# Substitutions in a minibinder for an Aspergillaceae F-box domain-containing protein

The target was an F-box domain-containing protein from Aspergillaceae.

Target sequence: MAFTIPIQSWALPTARENISSQTHQNNIHYPRNPEDIYEALKILQHLLPSELVLEILEHAQYWVLSRVSISKEVSYAERDCHNKPRYLVSNPIQGEQARVREIRFDISSHDQGWSSFSKDHGTFRNSWTWFDLGIEWALDRETIPEYKDIRMATNLHASSQTNRHRIVYRNDQDLPLMSLLRNGDSVSIIPCARFPGWTNYVESASIEISTDHTGTSARR

Starting binder sequence: MEELLEILRGLLERVDNFSKRDLGKLYDVGQKSYVRYEETGNEEYKELSDFIREGGYEIFKMSPSERRRLIEESYERLKRLIEEEN

The predicted pose of the binder on its target:
């Protein structure tokens, strides 16, 4: 029988969430913090070679989860988007040795719900409201990496129905520069609109970041 | 592109009772013009788009005859550009 590792949809990530109930793991995300990872390493290394322990944790996706969310309706007209407004910004990545393994965005939004181009309604063709990913580099960086705009999702054209965008990034192929994210960096949601008459209505969003801490010894 | 000329033609009949919906249609013409500029590199499409945008900001302050002139100019410039592509 394998160790039970909680399969968790997020919660606000807090090491102090204290429900360590054994009832089906649906209340608490494990690992709660890097220390839980270090403890698992310590225990398993008494029983197995270190290479196998790391493989087990990797396959289990035994990563610390950080989550933020907001439920607030905000509209962004074309003019509002010039300065690249941030709808939601993640908590900074925590841990000198943290490595980002997954970033998950969930966004609910729609555009103004009409256009003269009825053939495009309900499609992605010529839809001029969307979302870009922002990277908020830590203030202590000596050099800020440059990157091109990274579009995460596009609203349906002229649809008043709320669009739910779910975006998952797991490696540099999915998100350039993902491996450069480190302690103190954040990611953000940038609502976009182009052309007069196009408005991005954002209803809610969440950002989840999963970090691995096994790249260093457990002495932290 | 011919559908954009139809939109402008219809807007000429609206100059006495110009609505927010009519402005939206005018802006749609400007939008498509800009997209065409990106597709072809022809700066005249960008200039037309800019002309429409600037006019649209002021259009409810205009008299019906001023709206007509704006829409007629847009129509003639777009018609010429379409004909030059063919």
């Amino acid at each position: 029988m394998a160790f039970t590792i909680p399969i968790q949809s997020w919660a606000l990530p807090t090491a102090r969430e204290n429900i360590s109930s054994q009832t089906h793991q649906n209340n608490i995300h494990y690992p709660r913090n890097p220390e839980d990872i270090y403890e698992a390493l310590k225990i398993l290394q008494h029983l197995l070679p270190s290479e196998l322990v790391l493989e087990i944790l990797e396959h289990a996706q035994y990563w610390v989860l950080s989550r933020v969310s907001i439920s607030k309706e905000v509209s962004y007209a074309e003019r509002d988007c010039h300065n690249k407004p941030r709808y939601l910004v993640s908590n900074p990545i925590q841990g000198e040795q943290a490595r980002v393994r997954e970033i998950r965005f969930d966004i609910s939004s729609h555009d103004q719900g009409w256009s003269s181009f009825s053939k495009d309604h309900g499609t992605f063709r010529n839809s001029w409201t969307w979302f870009d990913l922002g990277i908020e580099w830590a203030l202590d960086r000596e050099t800020i990496p440059e990157y091109k705009d990274i579009r995460m999702a596009t609203n349906l054209h002229a649809s008043s129905q709320t669009n739910r965008h779910r975006i998952v990034y797991r490696n540099d192929q999915d998100l350039p520069l993902m491996s450069l994210l480190r302690n103190g960096d954040s990611v953000s949601i940038i609502p976009c609109a182009r052309f007069p008459g196009w408005t991005n209505y954002v209803e809610s969003a969440s950002i989840e970041i999963s970090t691995d801490h096994t790249g260093t010894s457990a002495r932290r | 592109m011919e559908e954009l000329l139809e939109i402008l033609r219809g807007l000429l009949e609206r100059v006495d009772n110009f609505s927010k919906r009519d402005l939206g249609k005018l802006y749609d013409v400007g939008q498509k013009s800009y997209v065409r500029y990106e597709e072809t590199g022809n700066e005249e499409y960008k200039e037309l788009s800019d002309f429409i945008r600037e006019g649209g900001y002021e259009i409810f302050k205009m008299s019906p005859s001023e709206r007509r002139r704006l829409i007629e100019e847009s129509y003639e410039r777009l018609k010429r550009l379409i004909e030059e592509e063919n």

All structures and binding effects described here were predicted by computation, and none was measured.

## Binder residues facing target Ser116 and Phe117

In step 1, Asp28Lys in helix 2 of the binder decreased predicted affinity relative to the starting design, which remained the baseline. Asp28 had formed hydrogen bonds with the backbone and side chain of target Ser116, while resting against that serine and the adjacent Phe117. With lysine, the binder could not be placed on the target with confidence. A short carboxylate is well suited to accepting hydrogen bonds from a backbone amide and a serine hydroxyl. Lysine is longer and positively charged, and its side chain only donates hydrogen bonds, so it probably could not take over this role.

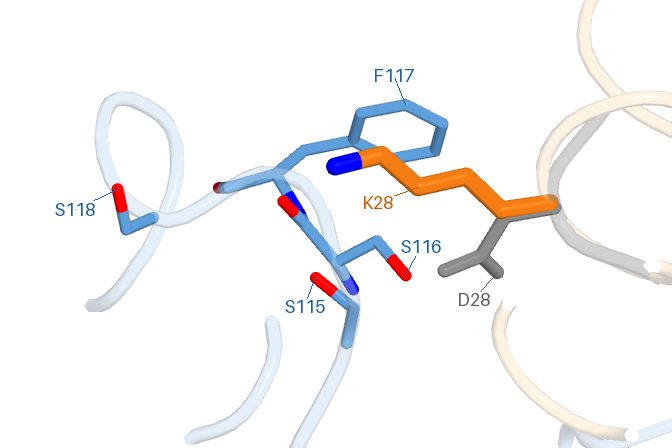
Binder substitution Asp28Lys, laid onto the baseline pose, with the old side chain in gray, the new one in orange and target Ser115, Ser116, Phe117 and Ser118 in blue. Here and below, any dashes link polar atoms that lie close in one sampled model; the text follows the consensus of the predictions, so the two can differ.

Step 2 introduced Asp28Leu at the same binder position, and the variant scored below the baseline. No reliable binding arrangement emerged, and aspartate was kept. Leucine branches at the same carbon as aspartate but has no polar atoms in its side chain. The result suggested that a similar shape could not make up for the hydrogen bonds to target Ser116, even with the hydrophobic ring of Phe117 nearby.

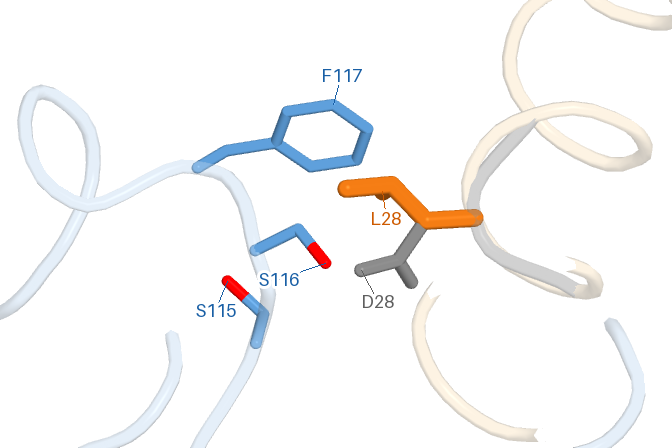
Binder substitution Asp28Leu, laid onto the baseline pose, with target Ser115, Ser116 and Phe117.

Leu4Tyr, in binder helix 1, left predicted affinity about the same in step 3 and was not adopted. The tyrosine lay against target Phe117 as the leucine had, while binder Lys32 lost its contact with that ring. Position 4 appeared to accept either an aliphatic or an aromatic side chain, with no net benefit from the larger one.

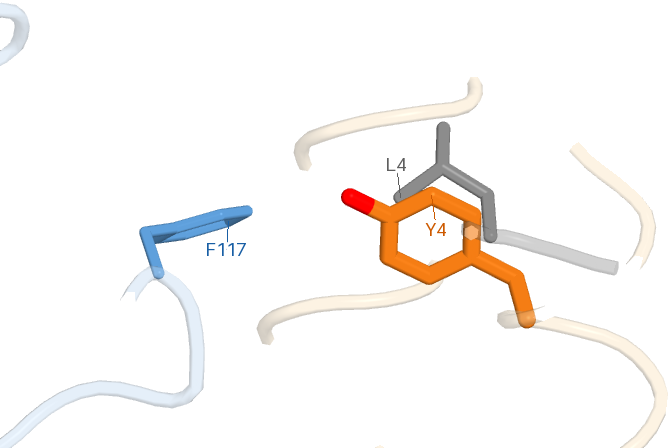
Binder substitution Leu4Tyr beside target Phe117.

## Binder helices 2 and 3 along the target loops

Predicted affinity decreased in step 4 with Glu38Ile, in binder helix 2. Glu38 had formed a salt bridge with target Arg194, whereas the position of the isoleucine variant on the target was uncertain. Isoleucine cannot pair with the charge of an arginine, and its β-branched side chain is somewhat less favorable in a helix. Loss of the charge pair was the simplest explanation, and the baseline kept its glutamate.

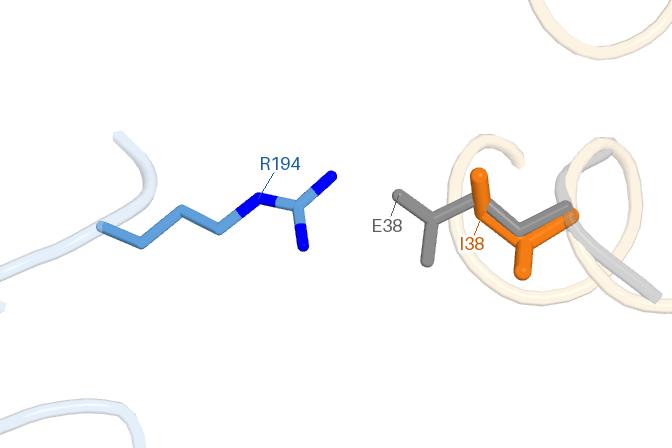
Binder substitution Glu38Ile, laid onto the baseline pose, with target Arg194.

Step 5, Arg53His in binder helix 3, scored about level with the baseline and was not carried forward. Both side chains made contact with target Pro196. That contact therefore did not seem to require the length or the full positive charge of arginine.

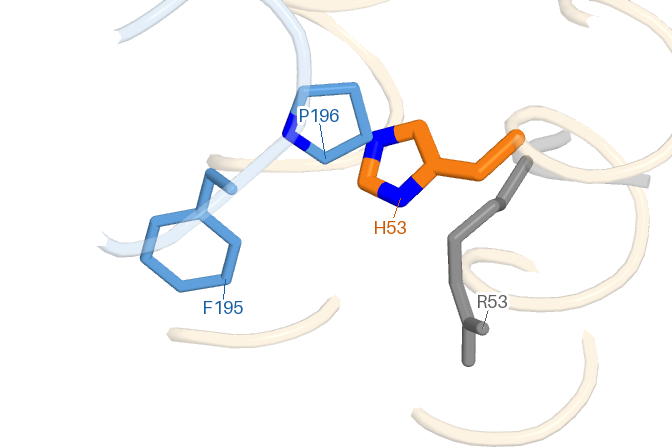
Binder substitution Arg53His with target Phe195 and Pro196.

The binder variant of step 6, Asp28Gly, scored below the baseline and was set aside. Glycine removed the side chain that had hydrogen-bonded to target Ser116 and leaned on Phe117, and the complex could no longer be modelled reliably. Glycine may also have loosened helix 2. However, the feature it shared with lysine and leucine was the absence of the carboxylate, which pointed to the bonds with Ser116 as the likely common cause.

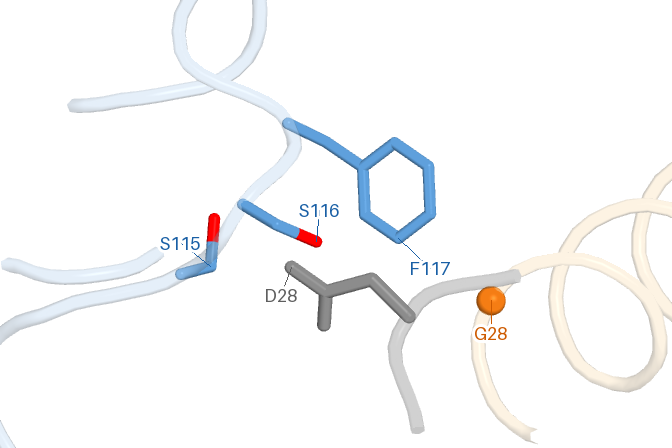
Binder substitution Asp28Gly with target Ser115, Ser116 and Phe117.

In step 7, Lys25Asn in binder helix 2 decreased predicted affinity, so lysine stayed. Lys25 had only grazed target Ser116, yet the variant had no well-defined placement on the target. So marginal a contact did not explain the result. Asparagine favors helices less than lysine does, and an effect on the helix that carries Asp28 was one possibility.

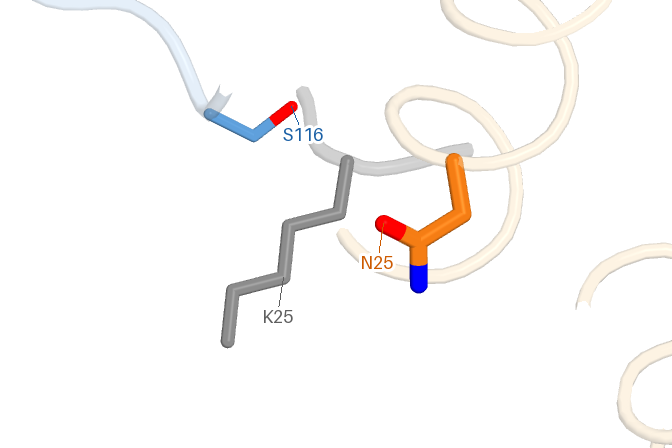
Binder substitution Lys25Asn near target Ser116.

Step 8 made the substitution Tyr27Met in binder helix 2, which scored below the baseline and was dropped. Tyr27 had rested against target Pro196, and with methionine the predicted complex was too uncertain for contacts to be assigned. Aromatic rings often pair well with the ring of a proline. A flexible methionine, although hydrophobic, probably could not supply the same flat surface.

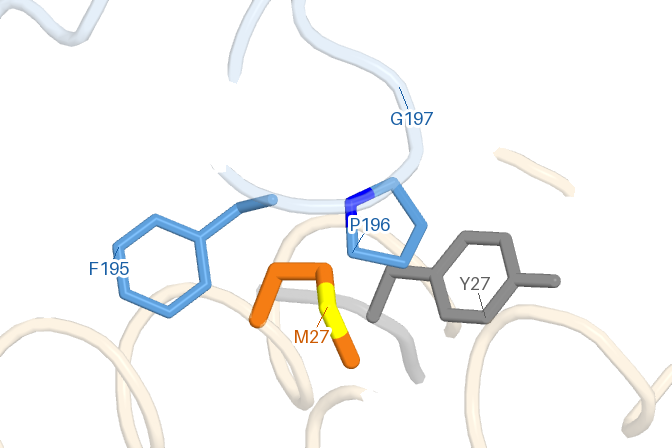
Binder substitution Tyr27Met with target Phe195, Pro196 and Gly197.

## Around target Arg194, Phe195 and Pro196

In step 9, Arg53Glu in binder helix 3 increased predicted affinity, and the variant became the baseline. Glutamate contacted target Pro196 as arginine had. Elsewhere, binder Gln31 exchanged its hydrogen bond to target Trp198 for one to target Trp128. Because the largely neutral histidine had made little difference at position 53, the gain may have depended on adding a negative charge more than on removing a positive one. The new pairing of Gln31 may also have contributed, but the contacts of residue 53 itself did not account for the outcome.

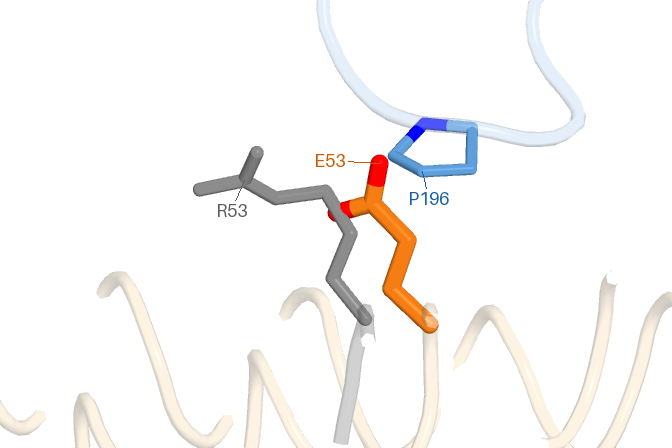
Binder substitution Arg53Glu beside target Pro196.

Tyr34Glu, made in binder helix 2 in step 10, scored above the Glu53 baseline and was carried forward. In that baseline, Tyr34 lay against target Phe195. Glutamate preserved this contact and added a salt bridge with target Arg194, the partner of binder Glu38. The position seemed to suit a side chain whose methylene groups could meet the phenylalanine ring while its charged tip reached the arginine. Together with the Glu38Ile result, this suggested that Arg194 was best met by acidic residues on successive turns of the helix.

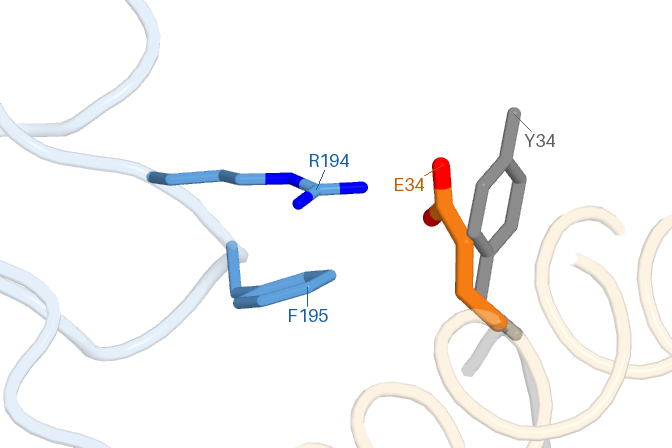
Binder substitution Tyr34Glu with target Arg194 and Phe195.

Step 11 added Gln31Asn to binder helix 2, and predicted affinity increased, giving a baseline with Asn31, Glu34 and Glu53. Gln31 had contacted target Phe195 and hydrogen-bonded to target Trp128. Asparagine, shorter by a methylene group, stayed against Phe195 but bonded to the backbone of target Pro196 instead. Binder Val35 also came into contact with Trp128. The shorter amide was plausibly better placed to donate a hydrogen bond to the proline carbonyl, and it may have let the tryptophan settle against the valine. These effects arose together, so their contributions could not be separated.

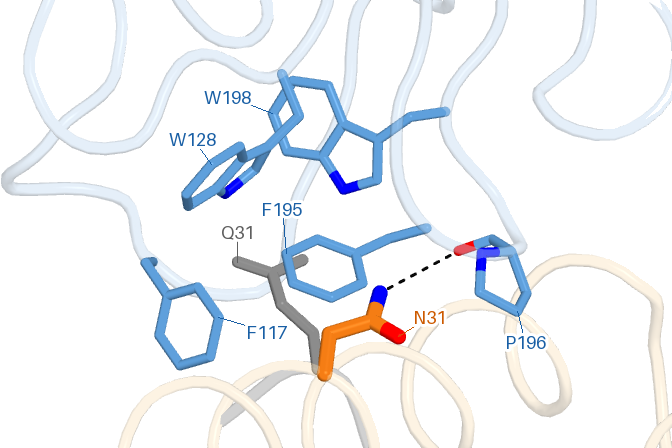
Binder substitution Gln31Asn with target Phe117, Trp128, Phe195, Pro196 and Trp198.

## Binder helix 1 and the middle of helix 2

In step 12, Ile7Ser in binder helix 1 scored far below the baseline and was not retained. Ile7 had made only glancing contact with target Ser116 and Phe117, and serine had no persistent contact with the target. The change also reached other positions: binder Leu4 lost its contact with target Phe117, and binder Val35 parted from target Trp128. These losses suggested that the bulky, nonpolar isoleucine helped hold the binder's helices in the arrangement that the interface required, a role that a small polar residue would fill poorly.

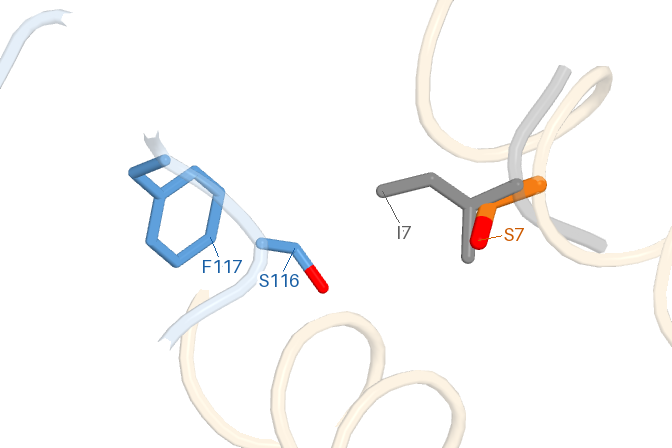
Binder substitution Ile7Ser near target Ser116 and Phe117.

Asn31Asp, in binder helix 2, produced a large decrease in predicted affinity in step 13, and asparagine was kept. Aspartate still touched target Phe195, but the hydrogen bond to the Pro196 backbone disappeared, as did the contact between binder Val35 and target Trp128. A proline within a chain has no backbone NH, so it offers only its carbonyl oxygen, an acceptor. Asparagine can donate to that oxygen, whereas the similarly shaped aspartate cannot when ionized. Its charge may also have been costly beside an aromatic ring. Comparison of glutamine, asparagine and aspartate implied that position 31 needed both a donor group and a short reach.

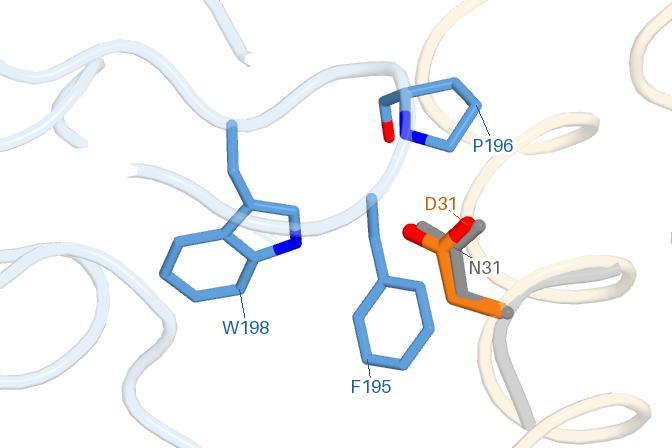
Binder substitution Asn31Asp with target Phe195, Pro196 and Trp198.

Step 14, Glu3Leu in binder helix 1, brought no appreciable change in predicted affinity, and the baseline stood. Glutamate and leucine each sat against target Phe117. As with tyrosine at position 4, offering this ring a different surface from helix 1 gave no net advantage, and the charge at position 3 appeared to matter little.

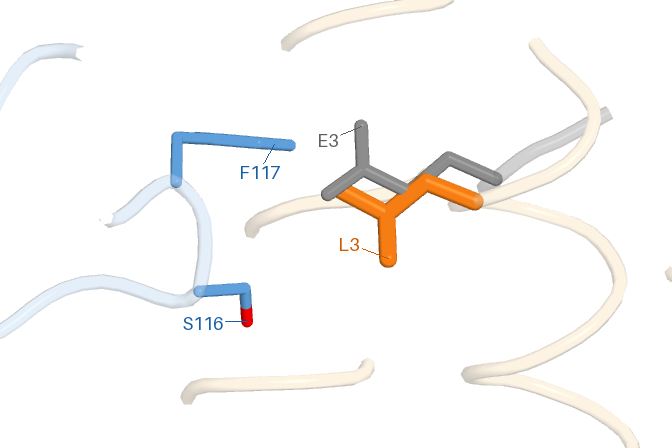
Binder substitution Glu3Leu with target Ser116 and Phe117.

Step 15 applied Asp28Leu to the binder now carrying Asn31, Glu34 and Glu53, and the variant scored far below this baseline. Asp28 had still been hydrogen-bonded to target Ser116 and in contact with Phe117. With leucine, the binder again lacked a dependable placement on the target. The gains made around target Arg194 to Pro196 had apparently not reduced the need for the polar anchor at Ser116.

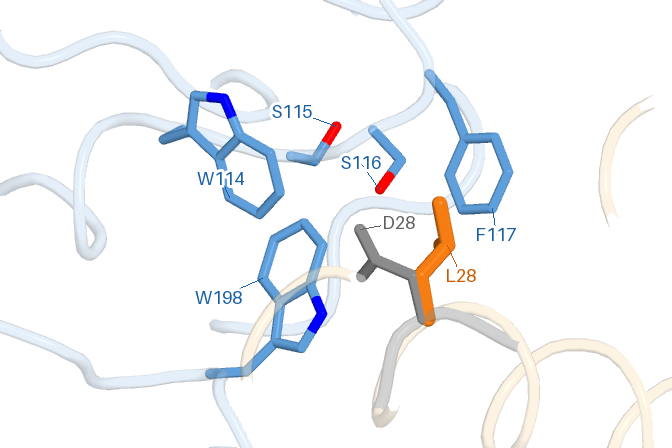
Binder substitution Asp28Leu, laid onto the baseline pose, with target Trp114, Ser115, Ser116, Phe117 and Trp198.

## The interface as a whole

The best design was the baseline established in step 11, which combined Gln31Asn, Tyr34Glu and Arg53Glu. It scored far above the starting design, and its interface was predicted with confidence.

Final binder sequence: MEELLEILRGLLERVDNFSKRDLGKLYDVGNKSEVRYEETGNEEYKELSDFIEEGGYEIFKMSPSERRRLIEESYERLKRLIEEEN

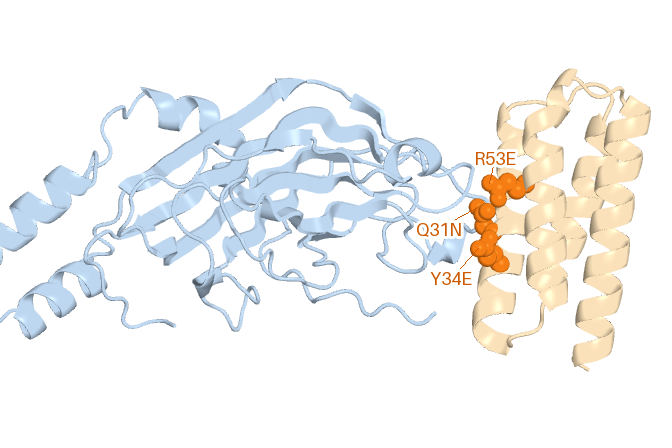
The whole final complex, with the target in pale blue, the binder in pale orange and the side chains introduced by Gln31Asn, Tyr34Glu and Arg53Glu as orange spheres.

The predictions favored a binder whose helix 2 placed specific polar groups among the target's aromatic-rich loops. Binder position 28 called for aspartate to hydrogen-bond with target Ser116, and position 31 for asparagine to donate to the backbone of target Pro196. Glutamates at positions 34 and 38 complemented target Arg194. Glutamate was also preferred at position 53 in helix 3, beside target Pro196, although the reason was unclear and it lay close to the like charge of target Glu78 in the final model.

Around these polar contacts, the predictions favored an aromatic ring at binder position 27 against target Pro196, and a bulky nonpolar residue at position 7, probably as structural support. In the final model, binder Val35 met target Trp128 and Phe195, binder Arg21 and Lys25 lay along target Trp114, and binder Glu3, Leu4 and Lys32 gathered around target Phe117. Positions 3 and 4 each tolerated the alternative tried, while positions 21, 32 and 35 were not varied.

The changes to avoid, according to these predictions, were removing the carboxylate at binder position 28 or 38, turning the amide at 31 into an acid, and trading the ring at 27 for methionine. Serine at 7 and asparagine at 25 were also disfavored, even though the residues they replaced had made only marginal contact with the target when tested.